# Nanobody substitutions against a nucleotidyltransferase family protein

The target is a nucleotidyltransferase family protein from unclassified Lentisphaerota, possibly a single domain of it.

Target sequence: MPQLNRLTKLSNAIRQMARRHNVAKVYVFGSCARGEENAESDIDILVEPNDQASLFDFMNLQDDLENLLQSKVDLVSKRGLHPYIKDDILKEAIEL

Starting nanobody, numbered sequentially along the chain: QVQLVESGGGLVQAGGSLRLSCAASGFTYDNAIDWWYRQAPGKEREWVAAIQTGDGDTWYADSVKGRFTISRDNAKNTVYLQMNSLKPEDTAVYYCNVVIEGPDGPDEDYWGQGTQVTVSA

The two are predicted to dock like this:
Amino acid sequence: MPQLNRLTKLSNAIRQMARRHNVAKVYVFGSCARGEENAESDIDILVEPNDQASLFDFMNLQDDLENLLQSKVDLVSKRGLHPYIKDDILKEAIEL
Amino acid sequence: QVQLVESGGGLVQAGGSLRLSCAASGFTYDNAIDWWYRQAPGKEREWVAAIQTGDGDTWYADSVKGRFTISRDNAKNTVYLQMNSLKPEDTAVYYCNVVIEGPDGPDEDYWGQGTQVTVSA
């Protein structure tokens, strides 16, 4: 729960960073979204890129988020989700 | 007319200090974030520091943490960047930025014209 509250407080900053890297929407999922994280948990971030996004945008956004959040961030694109797991991830994802 | 105007840049020796100011006019905002960005020649623009309007929470890029301090004077509608222990790597044009989030439309993104900071060895 603490990381979700922190992510919610930072949601405006996170969205602004994402838009600068061609990412239209940002979600948290995984243990942080379920309130099951510990101090060593990575922050799982799902992104919905726009048509202009590149791999450099994702790499740069991951770096910016890790710097802002002072935590390891696992960044996953919505476009790259396997159909079998996509619905499960989207059900728990919380839009920032 | 909305304007952001930076000031306070200049030439300084390594180890020195500068204080940048960014005065906003023509609008007021709450629940927004003031950003300082910088851009060195041949590099992409990068964020440096941010402060949330209202509660005053601050964030810093790793490269400046402990050396730079962002602050805001709400009465003057002005944001500051105190830069201490300056290094030649801090040489850049510094920009202030405010993003006003639109509830149903695109965000409005305001930038100043930039102020040059040059740190000599």
């Amino acid at each position: 729960m603490p990381q979700l509250n922190r992510l919610t407080k930072l949601s405006n900053a996170i969205r602004q960073m994402a838009r600068r890297h061609n990412v239209a929407k940002v979600y948290v999922f995984g243990s942080c979204a379920r309130g099951e994280e510990n101090a060593e948990s990575d922050i799982d971030i799902l992104v919905e890129p726009n048509d202009q996004a590149s791999l450099f945008d994702f790499m740069n956004l991951q770096d910016d988020l890790e710097n802002l959040l002072q935590s390891k961030v696992d960044l996953v694109s919505k476009r790259g989700l396997h159909p079998y797991i996509k619905d499960d991830i989207l059900k728990e994802a919380i839009e920032l | 007319q909305v304007q952001l105007v930076e000031s306070g840049g200049g030439l300084v020796q390594a180890g020195g200090s500068l204080r940048l100011s960014c005065a906003a006019s023509g609008f007021t905002y709450d629940n927004a974030i003031d950003w300082w960005y910088r851009q060195a020649p041949g590099k992409e623009r990068e964020w440096v520091a941010a402060i949330q309007t209202g509660d005053g929470d601050t964030w810093y890029a790793d490269s400046v943490k402990g050396r730079f301090t962002i602050s805001r004077d709400n009465a003057k509608n002005t944001v500051y960047l105190q830069m201490n222990s300056l290094k030649p790597e801090d040489t850049a044009v510094y920009y202030c930025n405010v993003v006003i989030e639109g509830p149903d439309g695109p965000d409005e993104d305001y930038w100043g014209q930039g102020t040059q900071v040059t740190v000599s060895a």

All structures and binding changes described here are computational predictions, not experimental observations.

## Round 1: G102Y

The binder's Gly102, in CDR3, has no lasting contact with the target. With tyrosine there, predicted affinity rises, and G102Y enters the current lead.

Tyr102 makes no stable contact either, although the binder's Trp47 gains a hydrogen bond to target Asp64. Replacing glycine may stiffen the loop, but the local contacts do not explain the gain.

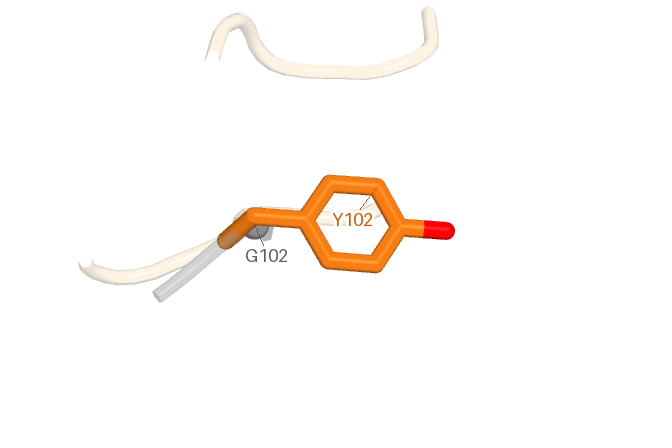
G102Y, with the old side chain gray and the new one orange; target residues, blue in these close-ups, are too distant to appear. The close-ups each come from a single predicted structure, whose polar contacts are dashed; some don't hold up in repeat predictions, and the text doesn't count them.

## Round 2: T53V and D107E

The binder's Thr53 (CDR2) has no regular target partner, while Asp107 (CDR3) forms a salt bridge with target Arg19. The modelled interaction gets weaker, and both substitutions are dropped.

The variant cannot be placed reliably on the target. Glutamate's extra length may misplace the charge, or the loss of threonine's hydroxyl may disturb CDR2.

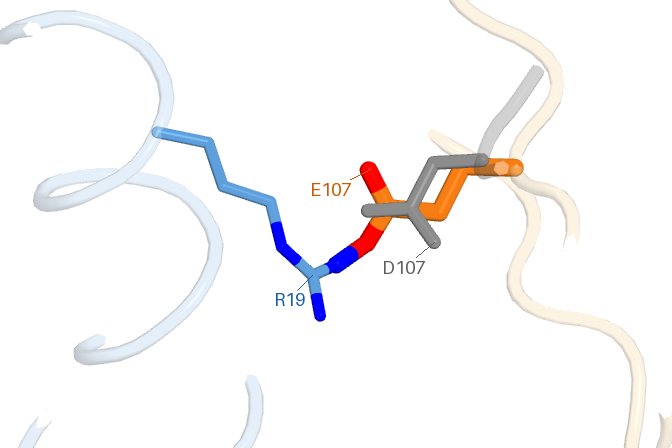
D107E beside target Arg19.

## Round 3: D57E

Asp57, in the binder's CDR2, pairs with target Lys9. Predicted affinity is essentially unchanged, so the lead keeps aspartate.

Glu57 retains the salt bridge and also rests against Lys9, while the binder loses Trp35's packing on target Gln16 and Trp47's bond to Asp64. A flexible lysine can probably accommodate either acid.

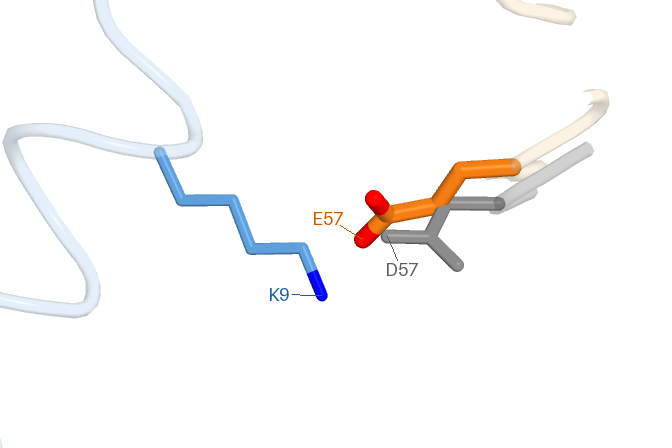
D57E beside target Lys9.

## Round 4: E101K

The binder's Glu101 (CDR3) forms salt bridges with Arg15 and Arg19, on one face of a target helix. The lysine variant is expected to be a much weaker binder and is discarded.

No dependable binding mode emerges. Putting a positive charge beside these arginines likely turns attraction into repulsion.

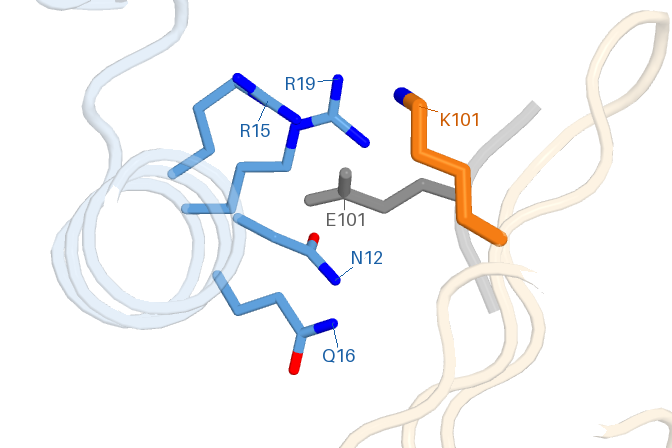
E101K with target Asn12, Arg15, Gln16 and Arg19.

## Round 5: E101Y

The same glutamate, partner to target Arg15 and Arg19, now becomes tyrosine. Predicted affinity falls sharply, and Glu101 stays.

The placement is again uncertain. Since a neutral residue also fares badly, repulsion is unlikely to be the whole story: the carboxylate itself seems to matter.

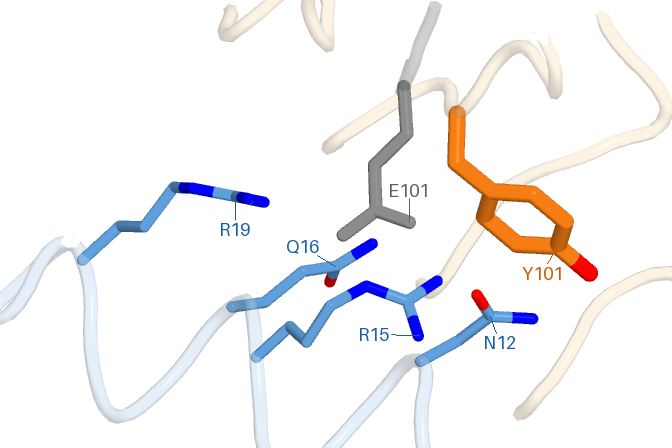
E101Y with target Asn12, Arg15, Gln16 and Arg19.

## Round 6: I33L and D107L

The binder's Ile33 (CDR1) lies against target Asn12, Ala13 and Gln16, and Asp107 pairs with Arg19. With leucine at both positions, the modelled interaction gets weaker, and the lead stands.

The complex has no convincing arrangement. Leucine cannot form a salt bridge at 107 and branches differently from isoleucine at 33, so either substitution could be responsible.

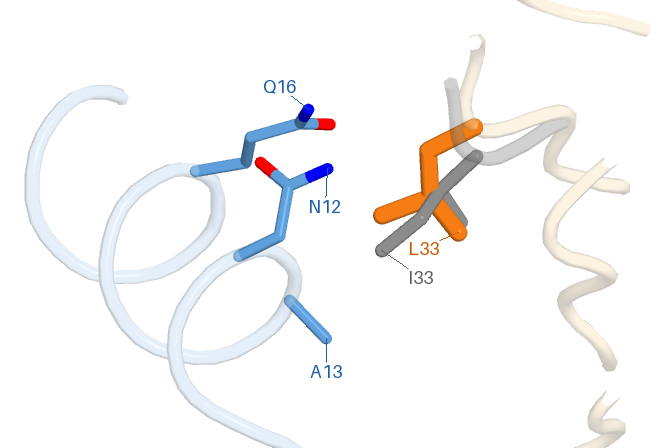
I33L with target Asn12, Ala13 and Gln16.

## Round 7: I33T

This time Ile33 alone changes, where it covers target Asn12, Ala13 and Gln16. Predicted affinity falls, so isoleucine remains.

The variant has no well-defined position on the target. Threonine is also β-branched but is smaller and polar, so it probably covers the surface around Ala13 less well.

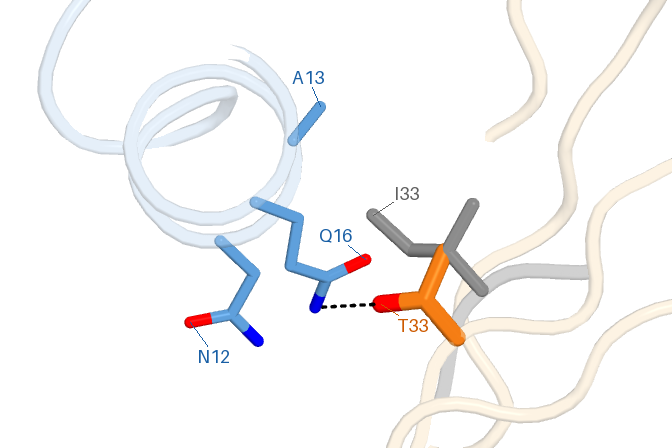
I33T with target Asn12, Ala13 and Gln16.

## Round 8: D109G

Asp109, in the binder's CDR3, makes a salt bridge with target Arg20. The glycine variant is expected to be a weaker binder and is not kept.

Gly109 holds no contact with the target, and Trp47's bond to Asp64 disappears. The missing charge is the likely cause, perhaps together with a floppier loop.

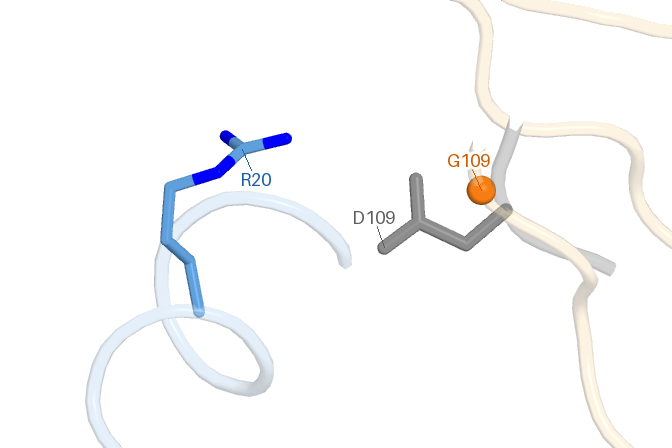
D109G beside target Arg20.

## Round 9: Q52N

The binder's Gln52 (CDR2) only grazes target Lys9. When it is shortened to asparagine, the modelled interaction gets stronger, and Q52N joins G102Y in the current lead.

Asn52 has no persistent contact, so the contacts leave the gain unexplained. Trp47's bond to Asp64 is lost here too, which suggests that it is dispensable.

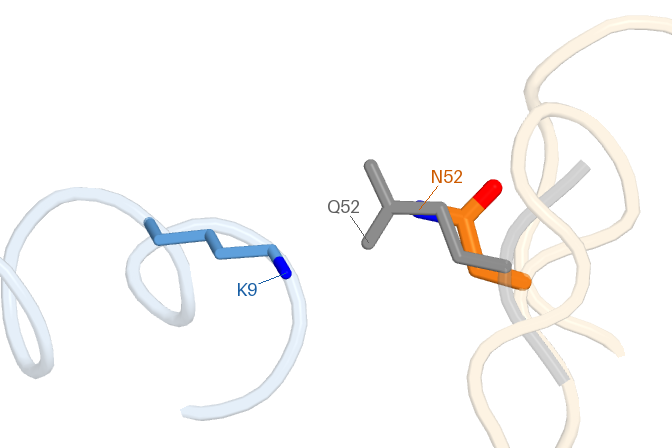
Q52N near target Lys9.

## Round 10: W35L and D57E

The binder's Trp35 (CDR1) packs against target Ala13, Gln16 and Met17 and hydrogen-bonds to Gln16, while Asp57 pairs with Lys9. Predicted affinity falls steeply, and the pair is set aside.

No trustworthy complex is obtained. D57E alone was neutral in an earlier lead, which casts suspicion on losing the large indole, but W35L is not tested alone.

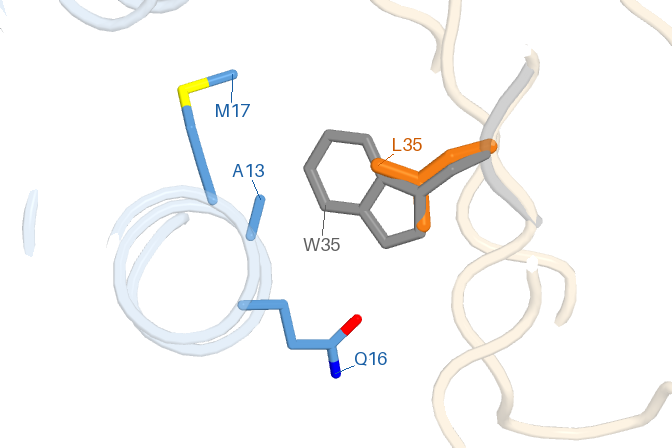
W35L, overlaid on the lead's pose, with target Ala13, Gln16 and Met17.

## Round 11: I33V and D57R

In this lead, the binder's Ile33 touches target Asn12 and Ala13, and Asp57 bridges to Lys9. The modelled interaction gets much weaker, and neither substitution is retained.

The binding mode becomes uncertain. Arginine would face a like charge in Lys9, and valine offers less packing surface, but their effects cannot be separated.

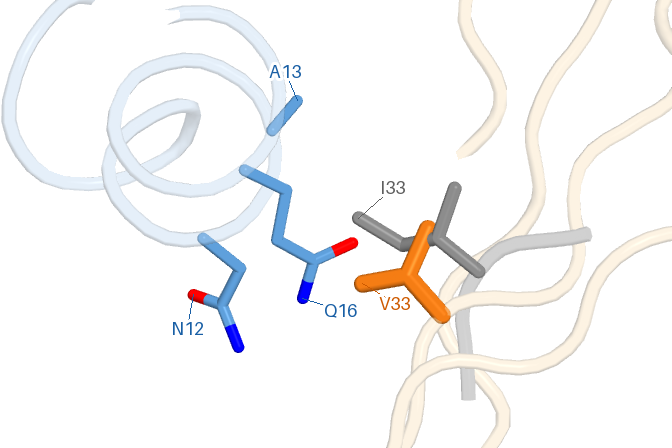
I33V with target Asn12, Ala13 and Gln16.

## Round 12: E101D

The binder's Glu101 pairs with target Arg15 and Arg19 and here also leans on Gln16. Predicted affinity falls with aspartate, leaving the lead as it is.

Asp101 keeps no steady hold on the target, and the binder's Asp107 trades its salt bridge with Arg19 for a backbone hydrogen bond. Taken with the lysine and tyrosine results, this suggests that position 101 needs both negative charge and glutamate's reach.

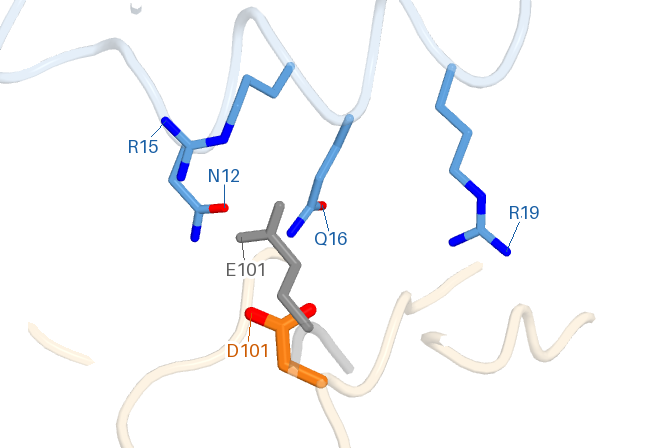
E101D with target Asn12, Arg15, Gln16 and Arg19.

## Round 13: W35L and N97S

The binder's Trp35 covers target Ala13, Gln16 and Met17 and hydrogen-bonds to Gln16, while Asn97 (CDR3) hydrogen-bonds to Arg20. This variant is expected to be a much stronger binder and becomes the current lead.

Leu35 merely brushes Ala13 and Gln16. Ser97 now hydrogen-bonds to Gln16, as does the binder's framework Tyr37, which also packs against it, and framework Arg45 settles against target Arg20. The binder gives up Trp59's packing on Leu68 and the salt bridges from Glu101 to Arg19 and from Asp109 to Arg20.

The smaller side chains may let the target helix reseat, with Gln16 finding new partners. W35L fared badly alongside D57E, so its effect may depend on context, and neither substitution can take the credit alone.

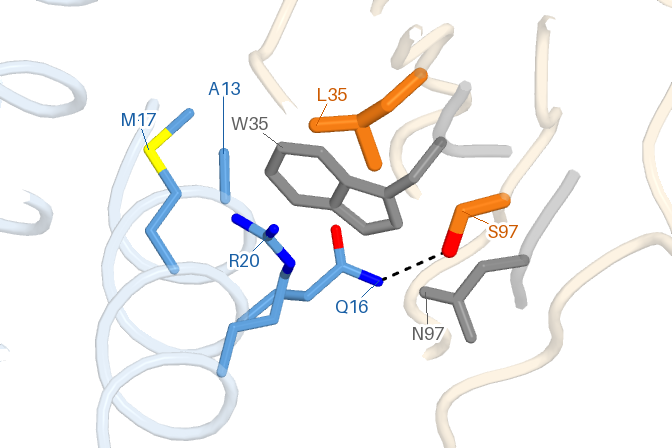
W35L and N97S with target Ala13, Gln16, Met17 and Arg20.

## Round 14: D55I and D109Y

The binder's Asp55 (CDR2) forms a salt bridge with target Lys9, and Asp109 now hydrogen-bonds to Gln16 and pairs with Arg19. Predicted affinity falls a long way, so both aspartates stay.

The variant finds no reliable placement. Removing acids at both ends of this basic helical stretch probably loosens the grip, though the share of each is unknown.

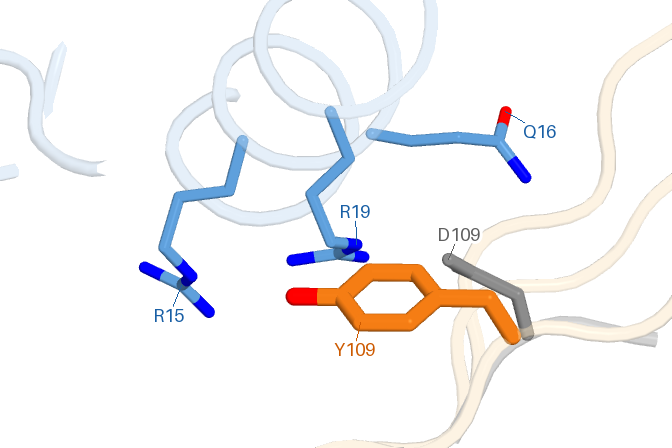
D109Y, overlaid on the lead's pose, with target Arg15, Gln16 and Arg19.

## Round 15: D55N

Asp55, the binder residue paired with target Lys9, becomes its neutral amide. The modelled interaction gets far weaker, and the substitution is dropped.

Asn55 makes no lasting contact. The binder's Asp57 and Trp59 also let go of Lys9, and its Trp111 no longer packs on Gln16. Because the shape hardly changes, the charge appears to be what organizes this region.

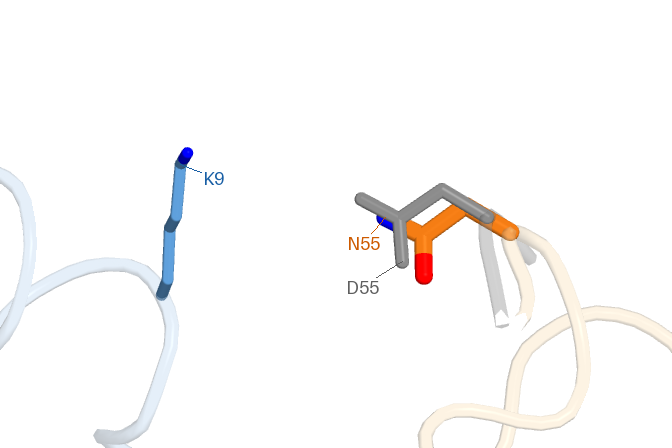
D55N beside target Lys9.

## Round 16: I33R

The binder's Ile33 rests on target Asn12 and Ala13. With arginine in its place, the design is expected to be a much weaker binder, and the lead is unchanged.

The complex cannot be modelled with confidence. A long cation probably suits neither this small packing site nor the positively charged helix around it, consistent with the earlier preference for isoleucine over threonine.

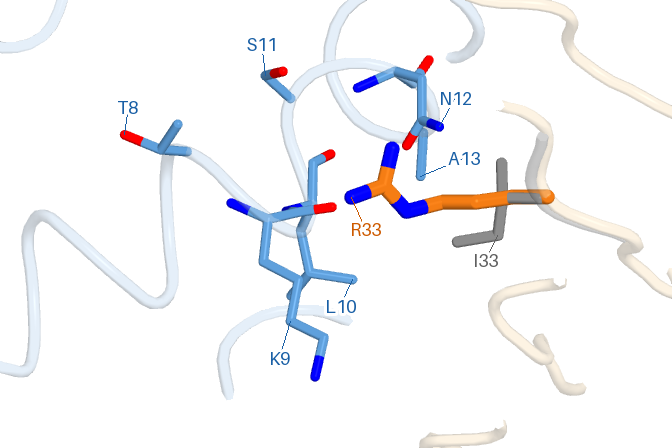
I33R, overlaid on the lead's pose, with target Thr8 through Ala13.

## The final design

The best design is the lead from round 13, carrying W35L, Q52N, N97S and G102Y. Its predicted affinity is far above that of the start, and its interface is modelled with confidence.

Final sequence: QVQLVESGGGLVQAGGSLRLSCAASGFTYDNAIDLWYRQAPGKEREWVAAINTGDGDTWYADSVKGRFTISRDNAKNTVYLQMNSLKPEDTAVYYCSVVIEYPDGPDEDYWGQGTQVTVSA

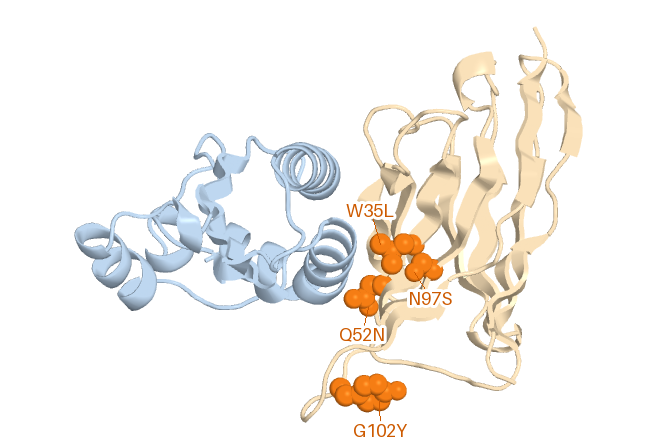
The final complex, with the target pale blue, the binder pale orange and the substituted side chains as orange spheres.

## What this target wants

The predictions favor acids along the target's basic helix. The binder's Asp55 and Asp57 meet Lys9, Glu101 meets Arg15, Asp107 meets Arg15 and Arg19, and Asp109 meets Arg19. Position 55 appears to need its charge and position 101 both charge and length, while position 57 tolerated either acid when changed alone.

Among these charges, the models favor nonpolar Ile33 over target Asn12 and Ala13, and hydrogen bonds from Ser97, Tyr37 and Asp109 to target Gln16. Leu35 and Ser97 are supported only as a pair. Asn52 and Tyr102 help without steady contacts.

The binder's aromatics complete the modelled interface: Trp47 against target Met17, Asn67 and Leu68, Trp59 against Lys9 and Leu10, and Tyr37 and Trp111 against Gln16 and Arg20. No round varies them, so their importance rests on the structure alone.

The predictions argue against neutralizing or reversing the acids, shortening Glu101, or placing a polar or charged residue at position 33.